The target is expansin from the grasses (Poaceae), and the binder is a nanobody.

Target sequence: MAWYGTSTAALSTALYDVGASCGQCYEIACDAARAADARWCRAATVTVTATNLCPPNPALPASGGGWCNPPRAHFDMAQPAWGQIGASYEAGIIPVLYQRVPCSPWRQGGVRFTVRGSNYFELVLVSNVGGSGSVASAWVKGTATDRTPMSRNWGANWQSFVGLAGQALTFGVTSTGGQTIVFTNVAPPNWEFGMSFISNLQFTR

Starting nanobody, numbered sequentially along the chain: QVQLQESGGGLVQAGGSLRLSCAVSGITVSTSDMYWYRQAPGKQRELVAIIMDDGILAYADSAKGRFTISRDNTKNTVYLQMDNLKPEDTAVYYCNADRKKDEYWGQGTQVTVSS

A model of the two together, with the target as the first chain:
Amino acid sequence: MAWYGTSTAALSTALYDVGASCGQCYEIACDAARAADARWCRAATVTVTATNLCPPNPALPASGGGWCNPPRAHFDMAQPAWGQIGASYEAGIIPVLYQRVPCSPWRQGGVRFTVRGSNYFELVLVSNVGGSGSVASAWVKGTATDRTPMSRNWGANWQSFVGLAGQALTFGVTSTGGQTIVFTNVAPPNWEFGMSFISNLQFTR
Amino acid sequence: QVQLQESGGGLVQAGGSLRLSCAVSGITVSTSDMYWYRQAPGKQRELVAIIMDDGILAYADSAKGRFTISRDNTKNTVYLQMDNLKPEDTAVYYCNADRKKDEYWGQGTQVTVSS
């Protein structure tokens, strides 16, 4: 299952915000006014989900292959998404205009939780997030624990260091749009590391 | 037999750096979740850093931004680079391998950070 399909982009460091941007949706257009050749631009837009970091390459200058080096704002777009706004791969890169947009039209079903980890370590991927598309904070609760704040590991992965084995898991999630949803017992007590659980609740912002 | 041998500890002034090593035999580091823990006198053992078998890293809040876990699969060795050390980092540091069914510990290496 491709949660985000082919309309995705890796973000440069300047845009990725140490993972806080993961899951966000951007509407992108080629900026024909800044393009070296306006014929490189299609007159269309594309909406992409930010999925990962485009890593810097300090061995190359930002003007010559180090396109994702700080402080440059750059979208490394999947080819099908790039082709919607760019007319020729000969251009290599194109200047773009972009803005944040709500993710809700691009999500189906509820927020998804994928639980990884080991003894006393949980790494939870929070994905398929509508509205703002990204998570500002989260907590986890087992049936035998209090609420335990989680911290961001990387991207949409949230970590905790609490014993949760054998317990149904509840997650409280606050989106960057300011909405909080409690996903009560979304993982049943027989969950195992590596499993994914789709909820029946979804963010509108 | 599985053996985890820590080295690289010692005495260092605050603000300094140390690199700990965990040489592993009997199991492969790239197929195990590898941990660094520490234990200060009179305190519970606490997790410091993790490198999972697929390469994902995790750090306790006290270590984040200052410590870096890594591995060298050709030497079957896990490292903990510790920068900007503080007196609160004084502890015995332990390497741990967790394979879900089996857990292995090293003997520990002392790190002492003077003020």

All structures and effects here are computed rather than measured, with each effect coming from a comparison of predicted interfaces.

Problem: In the binder's CDR2 loop, Asp54 forms a salt bridge with the target's Arg116. What follows from changing aspartate 54 to glycine?

Solution: The replacement is computed to be unfavorable, and the candidate has no reliable docking position. Losing the negative charge opposite Arg116 probably removes an anchor. The starting design remains the parent, the best so far and the basis for the next candidate.

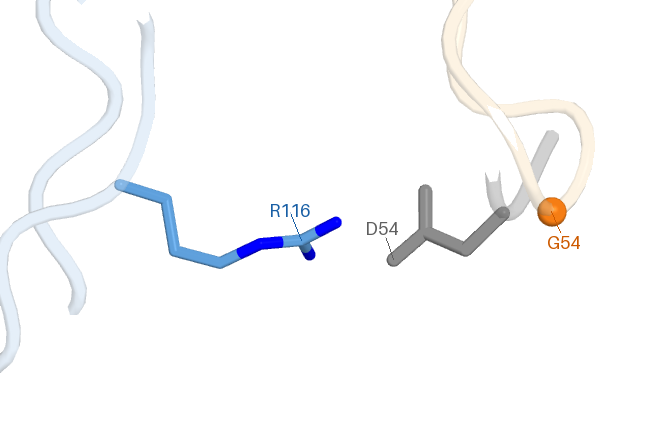
Aspartate 54 to glycine near the target's Arg116, with the old side chain gray, the new one orange and target residues blue. In every panel, a dashed line is a polar contact in that particular model; the text follows the consensus of the predictions, so the two can differ.

Problem: Leu57, also in CDR2, hydrogen-bonds through its backbone to the target's Asn153. What does leucine 57 to isoleucine do?

Solution: Predicted affinity is essentially unchanged, so the parent stays. Isoleucine keeps the bond, as expected of a contact made by the main chain.

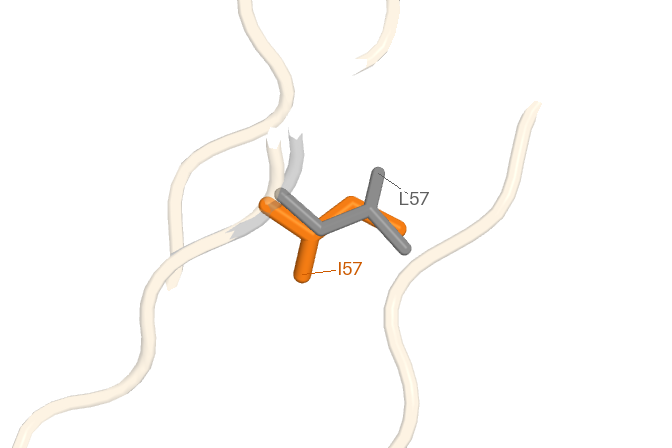
Leucine 57 to isoleucine, with no target residue near enough to draw.

Problem: Ile50 of CDR2 rests against the target's Phe121. How does isoleucine 50 to lysine fare?

Solution: It underperforms badly in silico, with no convincing placement on the target. A long, charged side chain is probably a poor substitute for compact hydrocarbon against this ring.

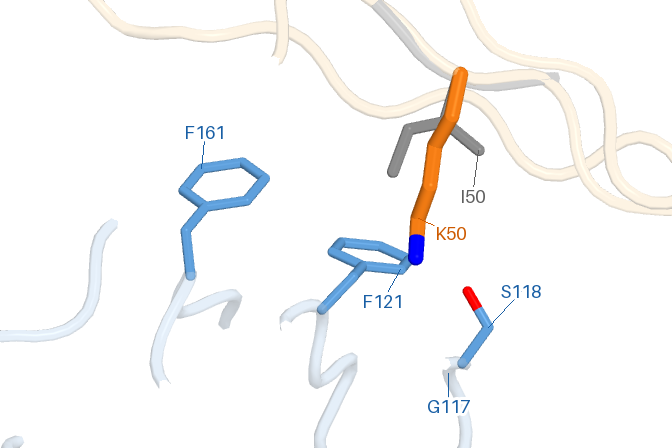
Isoleucine 50 to lysine, overlaid on the parent's pose, with the target's Gly117, Ser118, Phe121 and Phe161.

Problem: What about isoleucine 50 to phenylalanine, which offers the target's Phe121 an aromatic neighbor?

Solution: Predicted affinity is much lower, and the binding geometry becomes uncertain. Hydrophobicity alone seems insufficient, and the rigid ring may not fit the space.

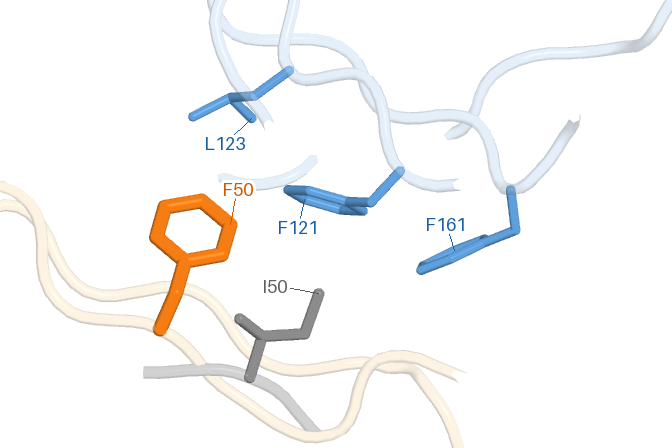
Isoleucine 50 to phenylalanine, with the target's Phe121, Leu123 and Phe161.

Problem: The backbone of Tyr59 in CDR2 hydrogen-bonds to the target's Gln159. What comes of tyrosine 59 to leucine?

Solution: This candidate outperforms the parent in silico and takes its place. The backbone bond persists, and the binder's Ala58 now also touches the target's Phe161. A smaller side chain at 59 may let this stretch settle closer.

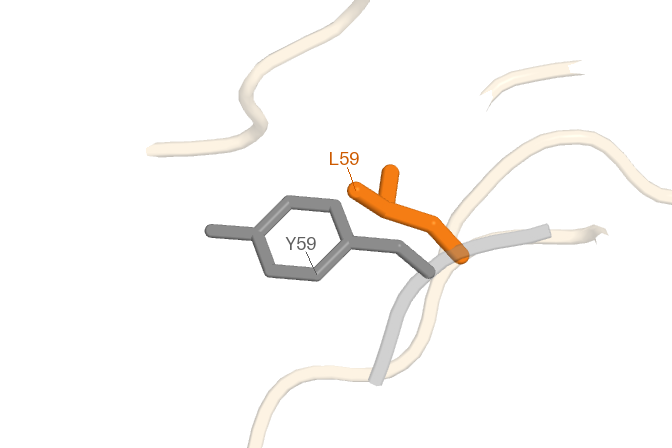
Tyrosine 59 to leucine, with no target residue within drawing range.

Problem: In CDR1, Tyr35 hydrogen-bonds to the target's Ser118. What is the effect of tyrosine 35 to glycine?

Solution: The replacement is computed to be neutral and is not kept. Gly35 makes no lasting contact, but Asp98 in the binder's CDR3 gains hydrogen bonds to the target's Ser118 and the backbone of Asn119, which may offset the loss.

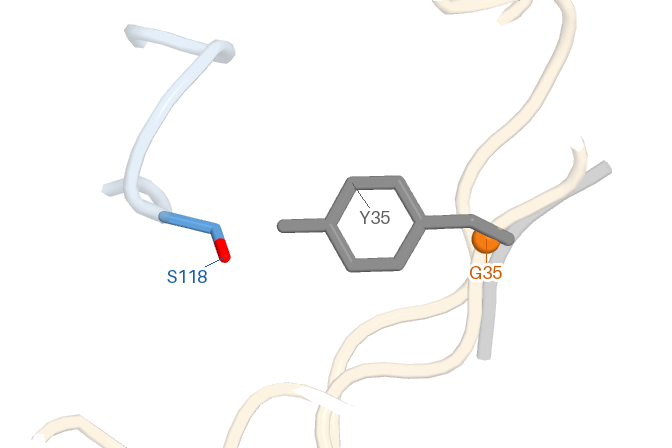
Tyrosine 35 to glycine, with the target's Ser118.

Problem: Ala58 in CDR2 lies against the target's Phe121 and Phe161. How does the interface respond to alanine 58 to arginine?

Solution: The change is computed to be strongly unfavorable, and no dependable complex emerges. A spot where a methyl group meets both rings probably has little room for arginine.

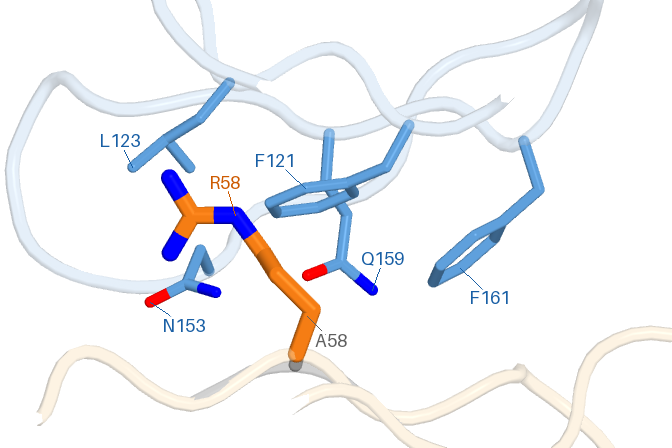
Alanine 58 to arginine, superimposed on the parent's pose, with the target's Phe121, Leu123, Asn153, Gln159 and Phe161.

Problem: The parent's Leu59 has the backbone bond to the target's Gln159. Does leucine 59 to valine make a difference?

Solution: The two perform about equally in silico, and leucine stays. Valine preserves the bond, suggesting that either aliphatic side chain serves here.

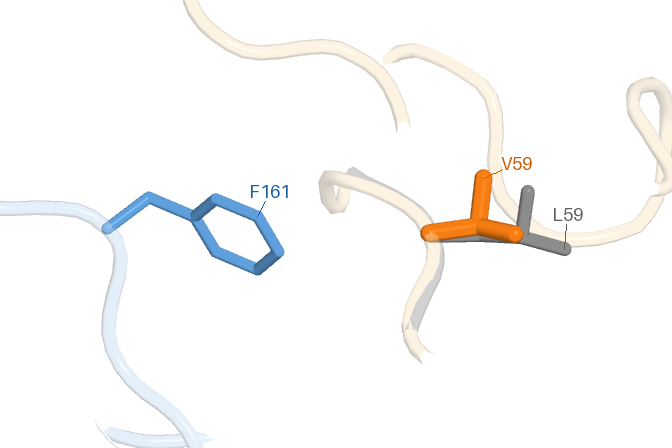
Leucine 59 to valine, with the target's Phe161.

Problem: At the binder's contact with the target's Phe121, what happens with isoleucine 50 to tyrosine?

Solution: Predicted affinity falls sharply, and the nanobody cannot be placed with confidence. As with phenylalanine, a ring is likely the wrong shape for this space.

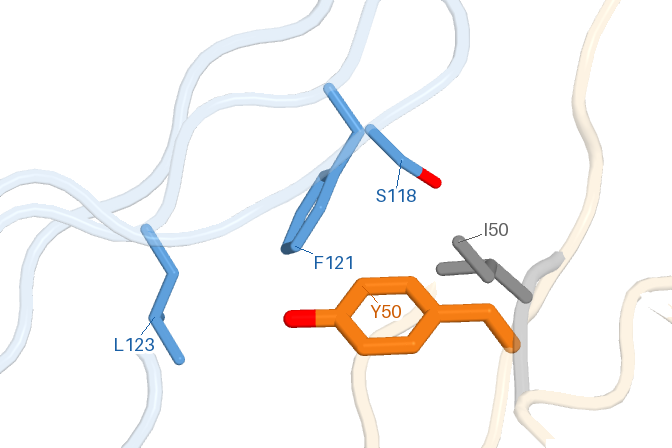
Isoleucine 50 to tyrosine, with the target's Ser118, Phe121 and Leu123.

Problem: Asp33 in CDR1 only grazes the target's Ser118. What does aspartate 33 to isoleucine bring?

Solution: Predicted affinity holds level, and the parent is retained. Isoleucine makes equally faint contact, so this position seems too peripheral for its charge to matter.

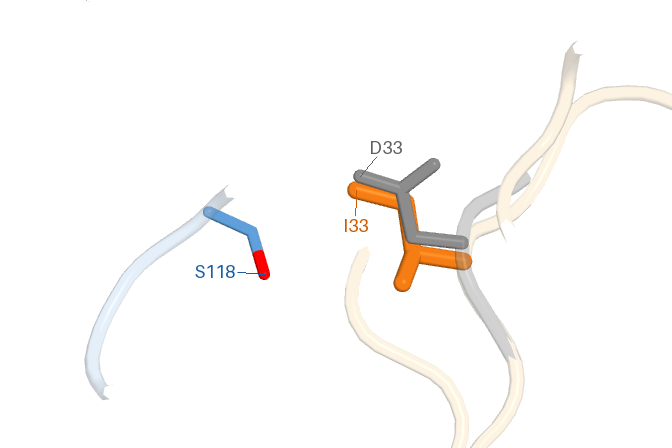
Aspartate 33 to isoleucine, with the target's Ser118.

Problem: Ile56 in CDR2 leans on the target's Leu123. How does isoleucine 56 to glutamine compare?

Solution: It underperforms in silico. Glutamine still meets Leu123 and adds a hydrogen bond to the target's Asn153, while the binder's Met52 loses touch with the target's Gly117. The new bond apparently cannot make up for isoleucine's particular fit.

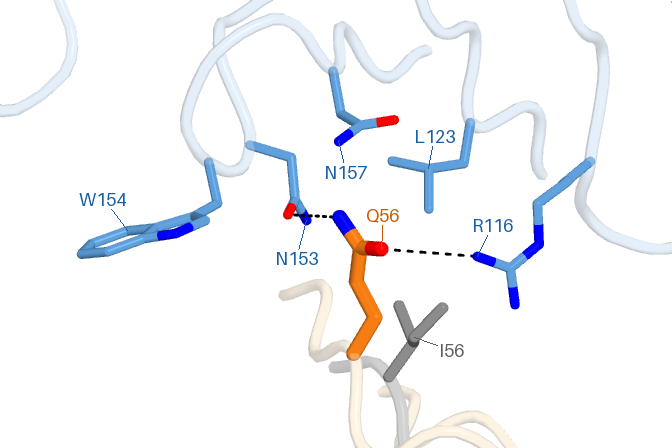
Isoleucine 56 to glutamine, with the target's Arg116, Leu123, Asn153, Trp154 and Asn157.

Problem: Isoleucine 50 to asparagine puts a similarly sized, polar side chain beside the target's Phe121. What results?

Solution: The computed effect is very unfavorable, leaving the docking unresolved. Avoiding bulk is evidently not enough, and an amide probably cannot reproduce isoleucine's nonpolar surface.

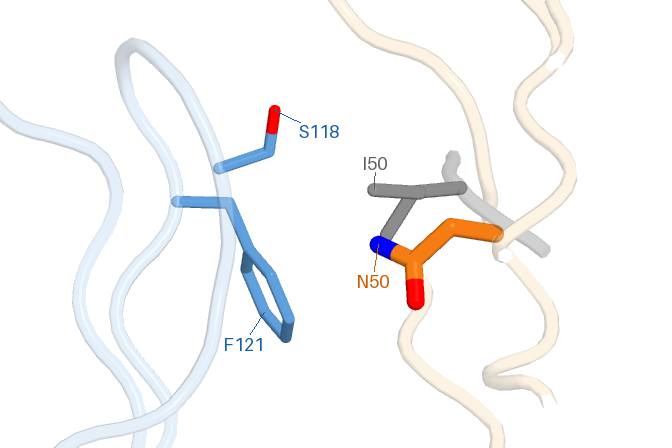
Isoleucine 50 to asparagine, with the target's Ser118 and Phe121.

Problem: Where the binder's Ala58 meets the target's Phe121 and Phe161, what does alanine 58 to threonine do?

Solution: Predicted affinity is far lower, with no trustworthy arrangement of the two proteins. Even a small branched side chain appears to crowd this spot.

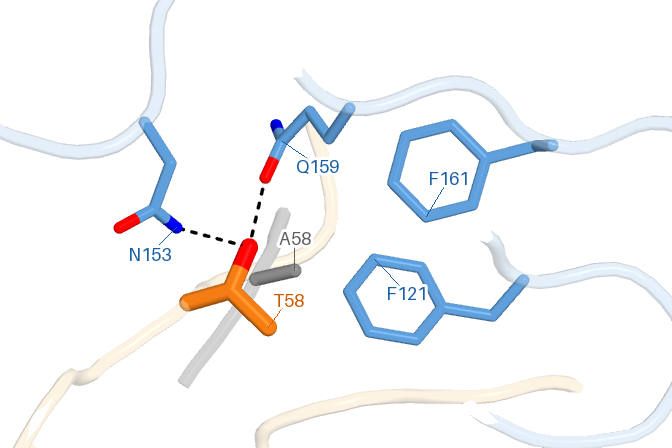
Alanine 58 to threonine, with the target's Phe121, Asn153, Gln159 and Phe161.

Problem: The parent's Tyr35 still hydrogen-bonds to the target's Ser118. What follows from tyrosine 35 to valine?

Solution: Predicted affinity is much higher, and this candidate becomes the parent, carrying both Val35 and Leu59. Valine only brushes Ser118, but the interface rearranges around it. The binder's Asp98 hydrogen-bonds to Ser118, and its framework Tyr37 to the backbone of the target's Asn119. The binder's Met52 moves from the target's Gly117 and Phe121 to Arg116, and Leu59 loses its backbone bond to Gln159.

Removing tyrosine's bulk may let other polar groups reach the target. Glycine also makes room yet brings no predicted gain, so valine probably adds something, perhaps support for the binder's local structure.

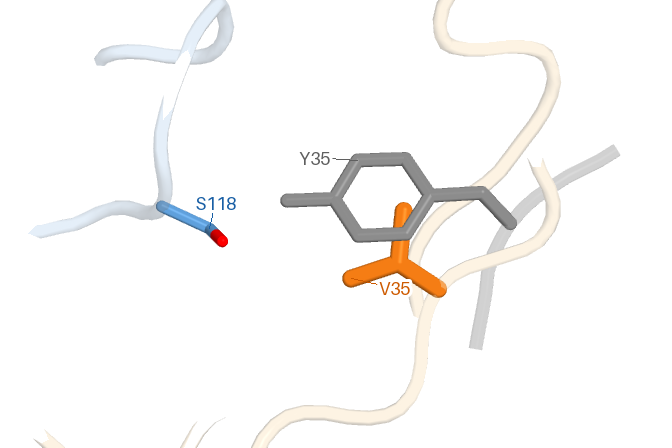
Tyrosine 35 to valine, with the target's Ser118.

Problem: In this parent, Ile50 still sits against the target's Phe121. How does isoleucine 50 to leucine, its isomer, fare?

Solution: It underperforms by a wide margin in silico. Leucine keeps the Phe121 contact, but the binder's Asp98 loses its bond to Ser118 and Met52 slips from Arg116 back to Gly117. The binder's Asp33 now presses on Ser118, and Leu59 regains its bond to Gln159. This partial reversal of the rearrangement suggests that isoleucine's exact shape helps set the binder's position.

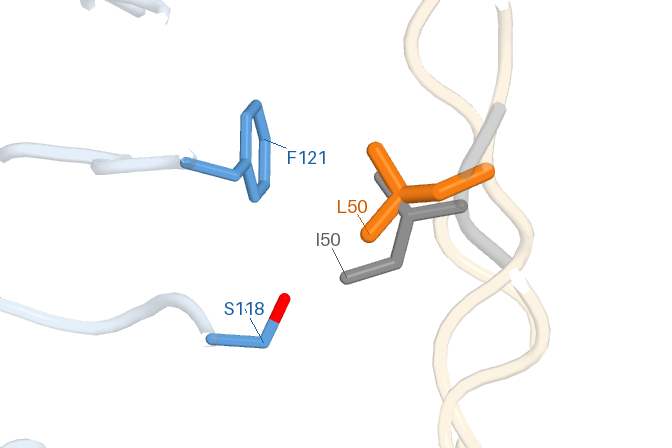
Isoleucine 50 to leucine, with the target's Ser118 and Phe121.

Problem: What is the effect of alanine 58 to tryptophan, at the binder's contact with the target's Phe121 and Phe161?

Solution: It is computed to be highly unfavorable and yields no credible binding mode. Arginine, threonine and tryptophan differ in chemistry but all exceed alanine in size, which points to a lack of space.

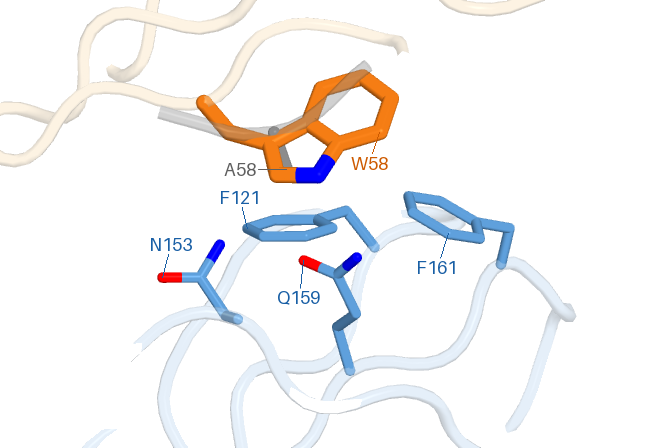
Alanine 58 to tryptophan, with the target's Phe121, Asn153, Gln159 and Phe161.

Problem: The binder's Leu57 retains its backbone bond to the target's Asn153. What comes of leucine 57 to serine?

Solution: There is no appreciable change in predicted affinity, and the parent stands. The bond survives with serine as with isoleucine, so the side chain seems to matter little.

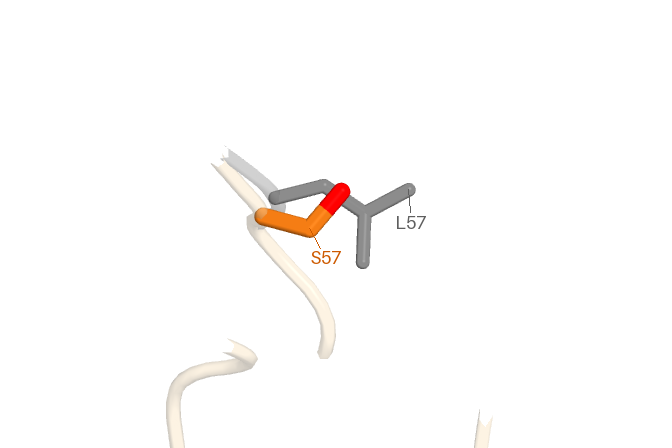
Leucine 57 to serine, with no target residue close enough to show.

Problem: The binder's Ile56 still contacts the target's Leu123. How does isoleucine 56 to leucine compare?

Solution: Predicted affinity is much lower. Leucine also touches Leu123, so the contacts do not explain the drop. Both leucine and glutamine lack isoleucine's branch next to the backbone, which may help shape CDR2.

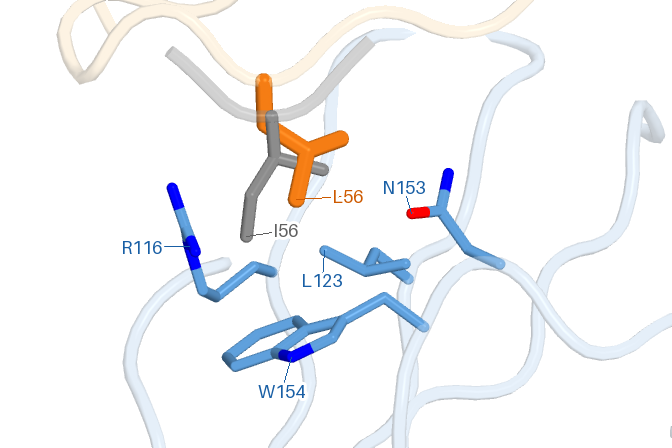
Isoleucine 56 to leucine, with the target's Arg116, Leu123, Asn153 and Trp154.

The best design overall combines tyrosine 59 to leucine with tyrosine 35 to valine. It far outperforms the start in silico, and its interface is predicted with confidence.

Final sequence: QVQLQESGGGLVQAGGSLRLSCAVSGITVSTSDMVWYRQAPGKQRELVAIIMDDGILALADSAKGRFTISRDNTKNTVYLQMDNLKPEDTAVYYCNADRKKDEYWGQGTQVTVSS

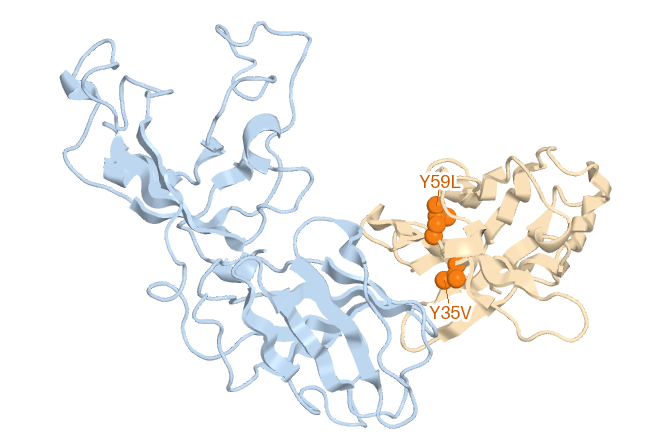
The final complex, with the target pale blue, the binder pale orange and the side chains that differ from the start as orange spheres.

Against this target, the predictions favor a closely fitted nonpolar core, supplied mostly by CDR2. That means isoleucine at binder position 50 against the target's Phe121, alanine at 58 against Phe121 and Phe161, and isoleucine at 56 against Leu123. The binder's framework extends this patch, with Leu47 on Tyr120 and Phe161, and Ala60 on Phe161.

Around the core, they favor an acidic side chain at 54, which joins the binder's Asp53 in salt bridges to the target's Arg116. Valine is preferred at 35, where it appears to leave room for the binder's Tyr37, Asp98 and Lys100 to hydrogen-bond to the Asn119 backbone, Ser118 and the Gly117 backbone, respectively. Leucine or valine suits 59, while 33 and 57 tolerate the replacements tried.

The predictions argue against losing the charge at 54, enlarging Ala58, or exchanging isoleucine 50 or 56, even for leucine.